Biochemist: This site on TsaE, a tRNA threonylcarbamoyladenosine biosynthesis protein from the Patescibacteria group, mixes greasy side chains with acidic and basic ones. How does a binder cover the first kind without leaving the charges buried and unpaired?

The target sequence is: MKRKIHSLSKSGSSARRVERASVGMTRVRNVHDWPSVARDIATKLRPGSVLALQGPLGAGKTTFVQALASVLGATRVPKSPTFSMLRTYRVHRGPIRRLLHVDAYRIEHERDLAPLDLDVELSEPGTALVLEWPENVKKWLARRPHATLVIRIQKDGRTARLSR

The starting minibinder, 75 residues long, is: PFSPANERMLELIAAAADESEHGDAIGQVRRQVRHRLEKNPGRSAREVLREIVAYMEATYGPAEPLDELRAVAAQ

Computed backbone of the complex, before any changes:
């Protein structure tokens, strides 16, 4: 393929593809690289933001969430999840005041999210959501704007790419 | 604004959240009660609270914050 070339992208296609590749891709060689990824993501979060984390088991999704909460100024890590799948971080840097972390790994049916009533939670001032295992809640995500951080395991670490 | 009985129930839930190690969970339920009352102001906050607690228990199983919320509903 001229394929990696621009044969089908006489216009905005090429520009978008190049921009996406250059802006969103970060190499994570070890656990100490997550804070810089988290700092970048933090500059993009606004009240009402939803960030999906896509990647295999063991990719570092929960470690990333902890780094993000720390960058946002969390002073305490919740000891245990509320209702088994939700953790709430109190944060104080920037416009975010609460970071909700939902781990949908054990969701068998998407309706199992319903008692959490995440739309009400997201309407609270200063609230952002990070969601692990977005493939288990596709319909819920499709009804709202969100970004996805795609984490892939590589031979010598991970890559993390933010997509819109 | 809500009826005096509904306002008092919302205050009792807020007080329980302040006193509990599960305050985030209890506060979440308080927000759900308030939201449902905003959509249907003629409902009783106590009945709405009981419904939410039952729904969460049926979906997620028993939990200490649900026991605490039941105690609030009995007041």
């Amino acid at each position: 393929m001229k394929r990696k070339i621009h044969s089908l992208s006489k216009s905005g296609s090429s520009a978008r593809r190049v921009e996406r590749a250059s802006v969103g891709m970060t190499r994570v060689r070890n656990v100490h690289d997550w804070p810089s990824v988290a700092r970048d993501i933090a500059t993009k979060l606004r009240p009402g933001s939803v960030l999906a984390l896509q990647g295999p088991l063991g990719a570092g999704k929960t470690t990333f969430v902890q780094a993000l909460a720390s960058v946002l100024g969390a002073t305490r890590v919740p000891k245990s999840p509320t209702f088994s799948m939700l953790r709430t971080y109190r944060v104080h840097r920037g416009p975010i005041r609460r970071l909700l972390h939902v781990d949908a790994y054990r969701i068998e049916h998407e309706r199992d999210l319903a008692p959490l009533d995440l739309d009400v939670e997201l309407s609270e001032p200063g609230t952002a959501l990070v969601l692990e295992w977005p493939e288990n809640v596709k319909k819920w995500l499709a009804r709202r704007p969100h970004a996805t951080l795609v984490i892939r395991i590589q031979k010598d670490g991970r890559t993390a790419r933010l997509s819109r | 604004p809500f009826s005096p009985a509904n306002e008092r129930m919302l205050e009792l839930i807020a007080a329980a959240a302040d006193e509990s190690e599960h305050g985030d969970a209890i506060g979440q339920v308080r927000r759900q009660v308030r939201h449902r009352l905003e959509k249907n102001p003629g409902r009783s906050a106590r009945e709405v609270l009981r419904e939410i607690v039952a729904y969460m228990e049926a979906t997620y199983g028993p939990a200490e914050p649900l026991d605490e919320l039941r105690a609030v509903a009995a007041q």

Structural biologist: The structures and binding effects we discuss all come from model predictions, so none should be taken as an experimental result. Initially, binder helix 2 runs past the target's Arg90, Glu121 and Glu124, while helix 3 covers its Pro115. Both helices, along with helix 4, meet the target's Phe83 loop.

Biochemist: What does R31D do in helix 2?

Structural biologist: It is predicted to weaken binding greatly. The binder's Arg31 forms a salt bridge with target Glu121 and touches Glu124, despite lying near target Arg98. The mutant has no reliable docked structure, but aspartate would presumably repel both glutamates. Arginine stays.

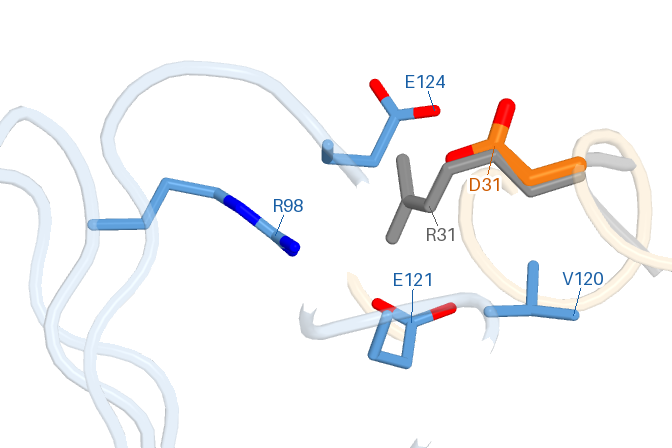
R31D is overlaid on the parent pose, with the old side chain gray, the new one orange, and target Arg98, Glu121 and Glu124 blue. Throughout, dashed lines are the polar contacts of just the one model drawn; the text follows the consensus of the predictions, so the two can differ.

Biochemist: And lysine at that position, R31K?

Structural biologist: This mutant is also expected to be a much weaker binder, and its placement is uncertain. Positive charge alone seems insufficient. Arginine's longer reach and broad guanidinium group may be needed to engage target Glu121 and Glu124 together.

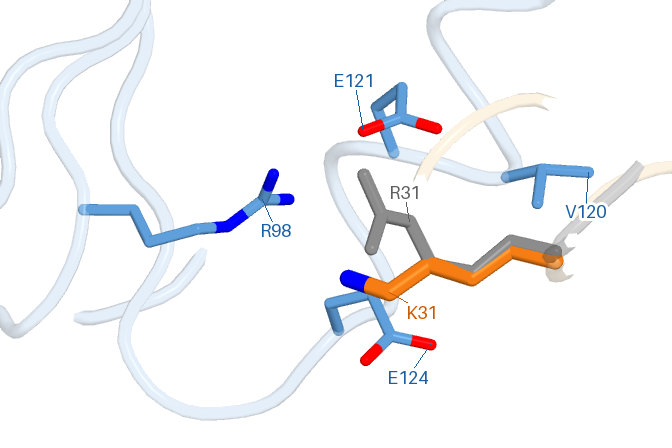
R31K is superimposed on the parent pose near target Arg98, Glu121 and Glu124.

Biochemist: How does A25L, also in helix 2, fare?

Structural biologist: Weaker binding is predicted, so the parent sequence stands. The binder's Ala25 rests against target Thr82 and Phe83. Leucine's branched bulk may fit poorly against that loop, although there is no trustworthy pose to confirm it.

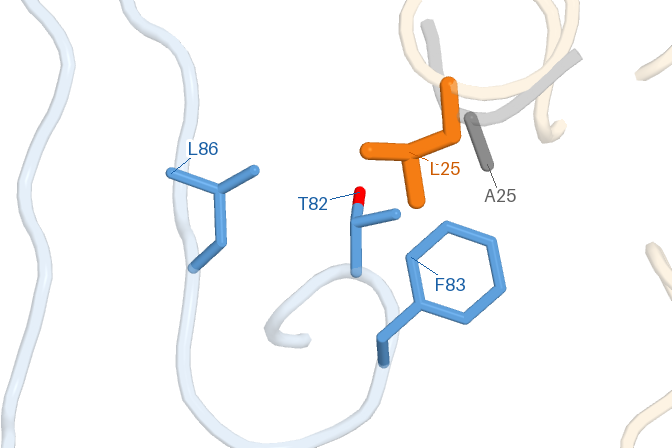
A25L is laid onto the parent pose beside target Thr82, Phe83 and Leu86.

Biochemist: What about Y55R in helix 3?

Structural biologist: That replacement is predicted to strengthen binding, and it enters the parent sequence. The binder's Tyr55 touches target Ala114 and Pro115, whereas arginine touches only Pro115, so the contacts don't explain the gain. A positive charge might suit this acidic stretch of the target, but no salt bridge appears.

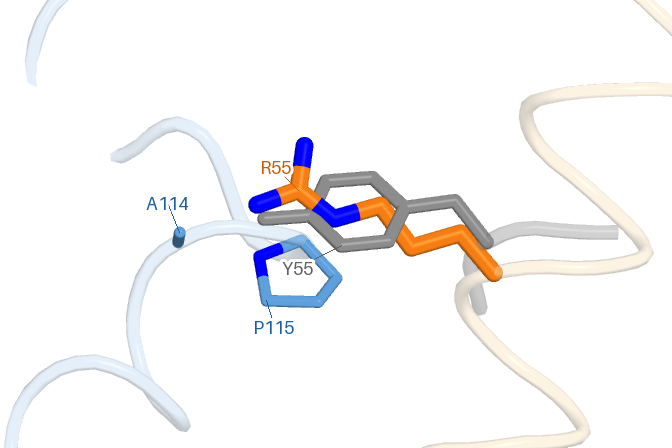
Y55R is shown with target Ala114 and Pro115.

Biochemist: In helix 4, what happens with L66W?

Structural biologist: A far weaker binder is expected, and leucine stays. The binder's Leu66 lies against target Phe83. With tryptophan the complex cannot be modelled confidently, perhaps because the large indole crowds that phenyl ring or the binder's own helices.

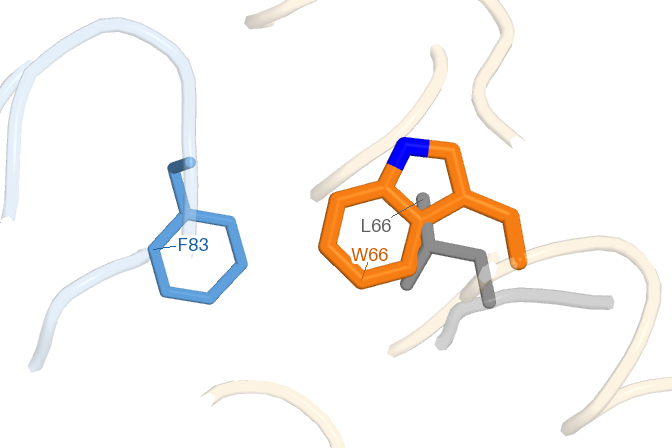
L66W appears next to target Phe83.

Biochemist: Back in helix 2, what does A25E do?

Structural biologist: Predicted binding is essentially unchanged, so the parent sequence keeps alanine. Glutamate preserves the contact with target Phe83 and hydrogen bonds to Thr82, which alanine simply touches. The binder's Gln32 also gains a hydrogen bond to the backbone of target Leu116. The cost of desolvating a carboxylate may offset these additions. Since glutamate fits, size alone cannot explain the leucine result.

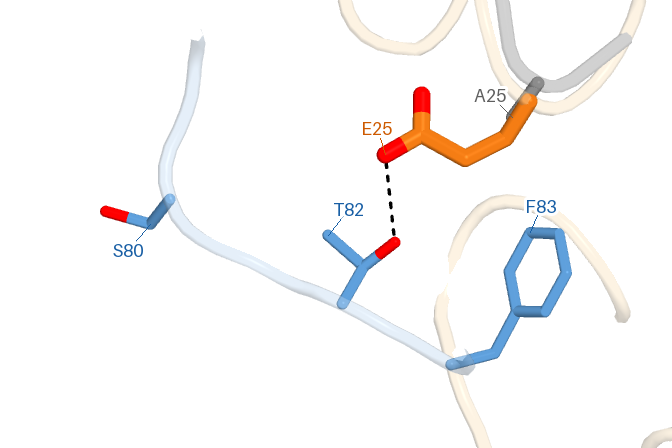
A25E is shown alongside target Ser80, Thr82 and Phe83.

Biochemist: How about L66V?

Structural biologist: It is predicted to weaken binding sharply, leaving no dependable pose. Valine may be too short to reach target Phe83 as leucine does, and its beta branching suits helices less well. Together with tryptophan, this suggests a narrow tolerance for shape.

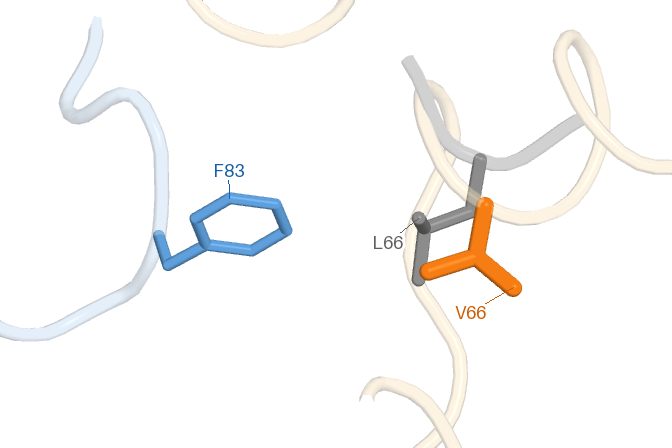
L66V is drawn with target Phe83.

Biochemist: What is the effect of Q28D in helix 2?

Structural biologist: The mutant is expected to be a much weaker binder. The binder's Gln28 hydrogen bonds to the backbone of target Leu116 and leans on Glu121. Aspartate's contacts cannot be assigned reliably, but it is shorter, lacks the amide donor and would probably bring negative charge close to that glutamate.

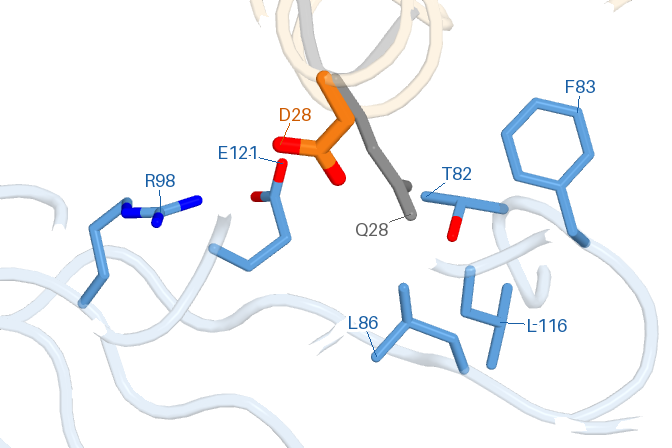
Q28D is overlaid on the parent pose among target Phe83, Leu86, Leu116 and Glu121.

Biochemist: And an aromatic ring there, Q28F?

Structural biologist: This is predicted to weaken binding, so glutamine remains. Phenylalanine gives up the backbone hydrogen bond and contacts target Leu86, Leu116 and Glu121. Binder Gln32 gains a bond to the target's Leu116 backbone but loses touch with Asp117. Meanwhile, binder Asp24 loses both its salt bridge to target Arg90 and its contact with Thr88. I infer that accommodating the rigid ring shifts the helix.

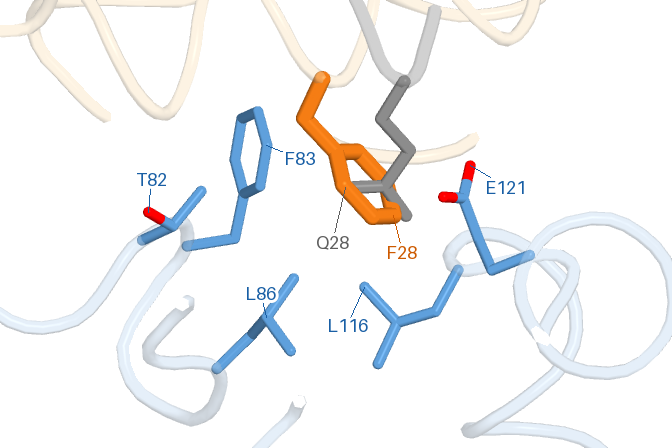
Q28F is shown among target Phe83, Leu86, Leu116 and Glu121.

Biochemist: One helical turn along, what does Q32R do?

Structural biologist: Much weaker binding is predicted, and the replacement is dropped. The binder's Gln32 hydrogen bonds to the backbone of target Pro115 and touches Asp117. Arginine yields no credible docking despite the nearby acid, possibly because it is too long to preserve that backbone bond.

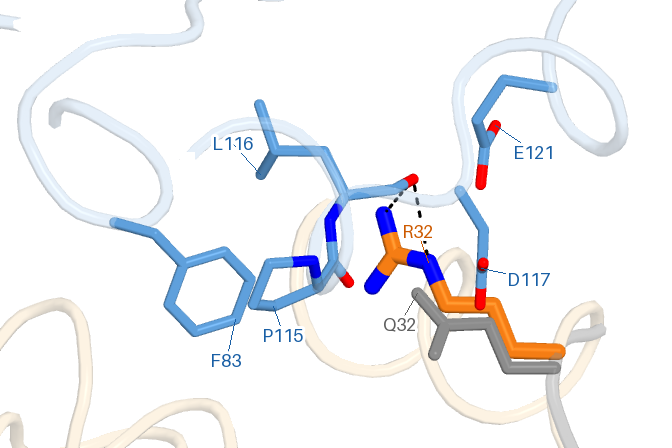
Q32R appears with target Pro115, Leu116, Asp117 and Glu121.

Biochemist: What about R31W?

Structural biologist: It is predicted to weaken binding severely, with no well-defined complex. Tryptophan offers a broad, flat surface but cannot reproduce the salt bridge to target Glu121. Taken with aspartate and lysine, it suggests that both arginine's charge and its shape matter.

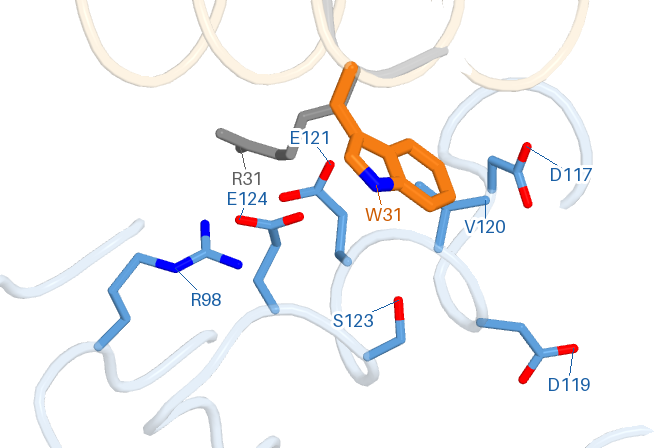
R31W is superimposed on the parent pose near target Arg98, Val120, Glu121 and Glu124.

Biochemist: How does Q28M fare?

Structural biologist: This mutant is expected to be a much stronger binder, and Met28 joins Arg55 in the parent sequence. Like phenylalanine, methionine forgoes glutamine's hydrogen bond and contacts target Leu86, Leu116 and Glu121, while binder Gln32 picks up a bond to the Leu116 backbone. Here, however, binder Asp24 keeps its salt bridge to target Arg90. A flexible nonpolar chain plausibly fills the space without displacing its neighbours.

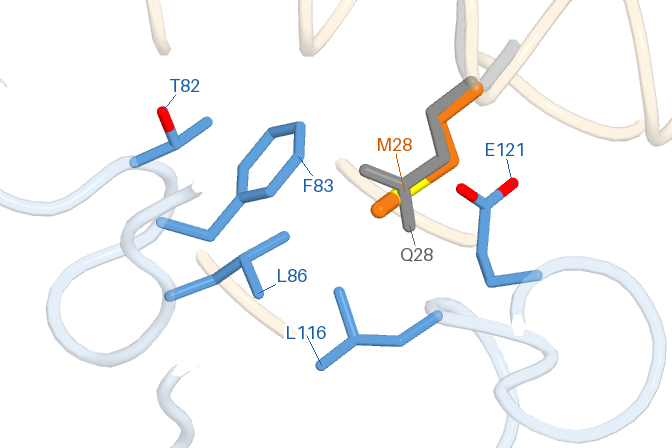
Q28M is shown among target Phe83, Leu86, Leu116 and Glu121.

Biochemist: In helix 3, what follows from T59N?

Structural biologist: It is predicted to weaken binding, so threonine stays. The binder's Thr59 touches target Asp112 and Pro115, but asparagine retains only Pro115. Next door, binder Tyr60 loses contact with target Phe83. Threonine's branched shape may help seat this part of the helix.

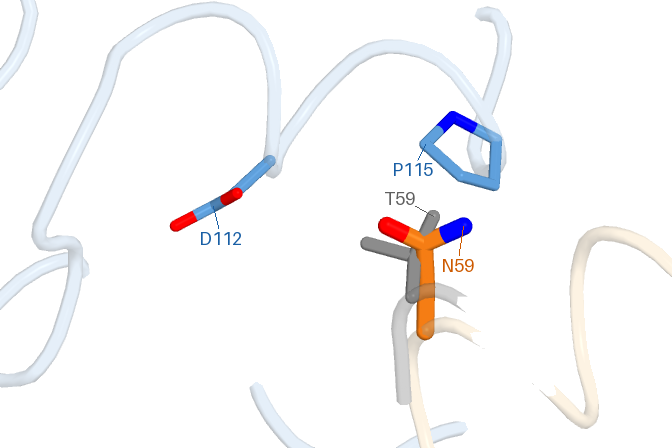
T59N is drawn beside target Asp112 and Pro115.

Biochemist: And the neighbouring replacement, Y60H?

Structural biologist: A weaker binder is expected, and tyrosine is retained. The binder's Tyr60 contacts target Phe83, Met85, Pro115 and Leu116, and hydrogen bonds to the Asp112 backbone. Histidine keeps that bond and most of the packing, but touches target Ser84 in place of Phe83. The smaller, more polar ring probably covers this greasy patch less effectively.

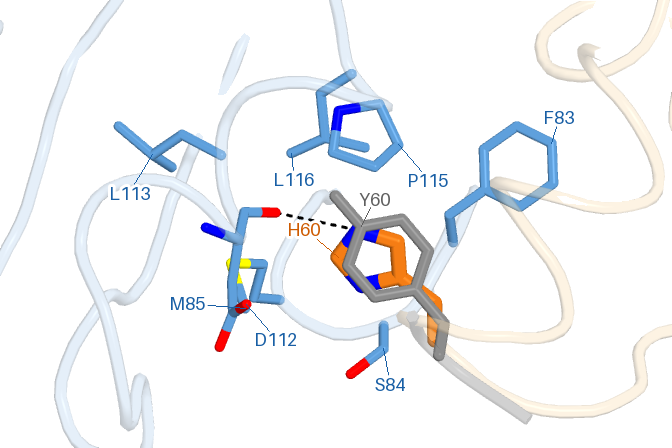
Y60H appears with target Phe83, Ser84, Met85, Asp112, Pro115 and Leu116.

Biochemist: What does M56L do in the same helix?

Structural biologist: It is predicted to strengthen binding and becomes part of the parent sequence. Leucine meets target Phe83 and Pro115 just as methionine does, and binder Met28 loses its contact with target Leu86, so the contacts offer no clear explanation. Leucine might fit more snugly or give up less flexibility on binding.

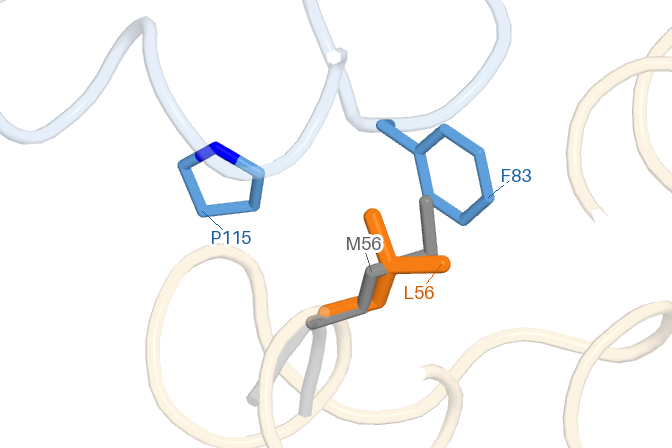
M56L is shown with target Phe83 and Pro115.

Biochemist: What happens with R55Y in this background?

Structural biologist: Restoring tyrosine is predicted to weaken binding greatly, so arginine stays. Both side chains touch target Ala114 and Pro115 here, and the differences lie in helix 2. Binder Met28 trades target Phe83 and Leu116 for Thr82 and Leu86. Binder Gln32 gains packing against target Leu116 but loses its hydrogen bond to the Pro115 backbone. Position 55 may therefore influence how the whole binder sits.

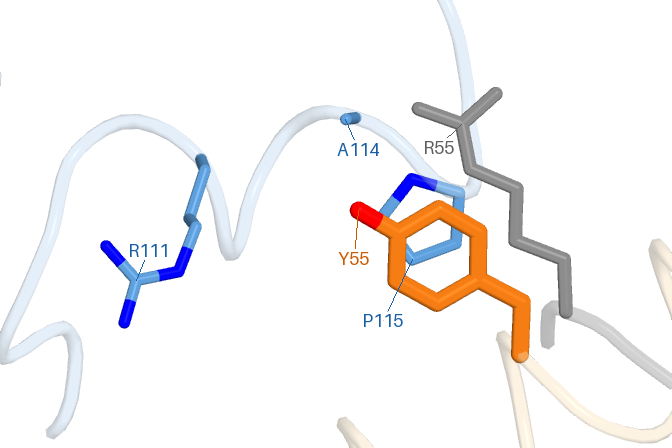
R55Y is drawn near target Arg111, Ala114 and Pro115.

Biochemist: Which design comes out best overall?

Structural biologist: The one carrying Q28M, Y55R and M56L. It is expected to be a much stronger binder than the starting design, and its interface is modelled with confidence.

Its sequence is: PFSPANERMLELIAAAADESEHGDAIGMVRRQVRHRLEKNPGRSAREVLREIVARLEATYGPAEPLDELRAVAAQ

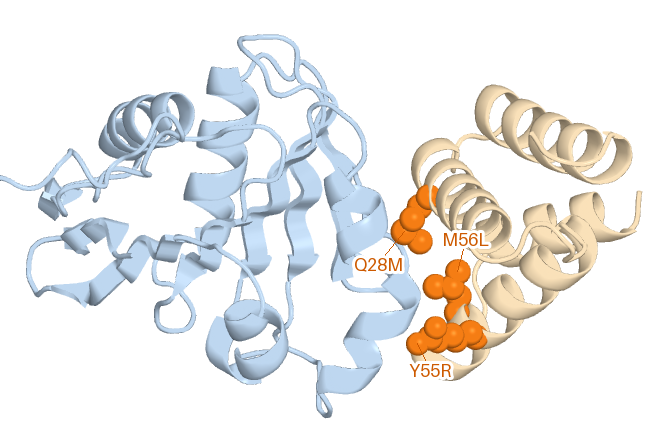
The whole final complex shows the target in pale blue and the binder in pale orange, with the side chains changed by Q28M, Y55R and M56L as orange spheres.

Biochemist: So what does this target want from a binder?

Structural biologist: The predictions favor closely fitted nonpolar side chains over the target's Phe83, Pro115 and Leu116. On the binder, that means flexible methionine at 28, leucines at 56 and 66, and tyrosine at 60, with threonine at 59 alongside. Position 25 accepts alanine or glutamate.

Around that centre, they favor polar groups with the right reach: binder Gln32 for the backbone of target Pro115 and Leu116, and binder Arg31 for target Glu121. Arginine is also preferred to tyrosine at 55, for less evident reasons. The salt bridge from binder Asp24 to target Arg90 looks worth preserving, although no replacement tests it alone.

The largest predicted losses come from replacing the binder's Arg31, even with lysine, or from aspartate at 28, arginine at 32, valine or tryptophan at 66, and a return to tyrosine at 55. Leucine at 25, phenylalanine at 28, asparagine at 59 and histidine at 60 are also disfavored.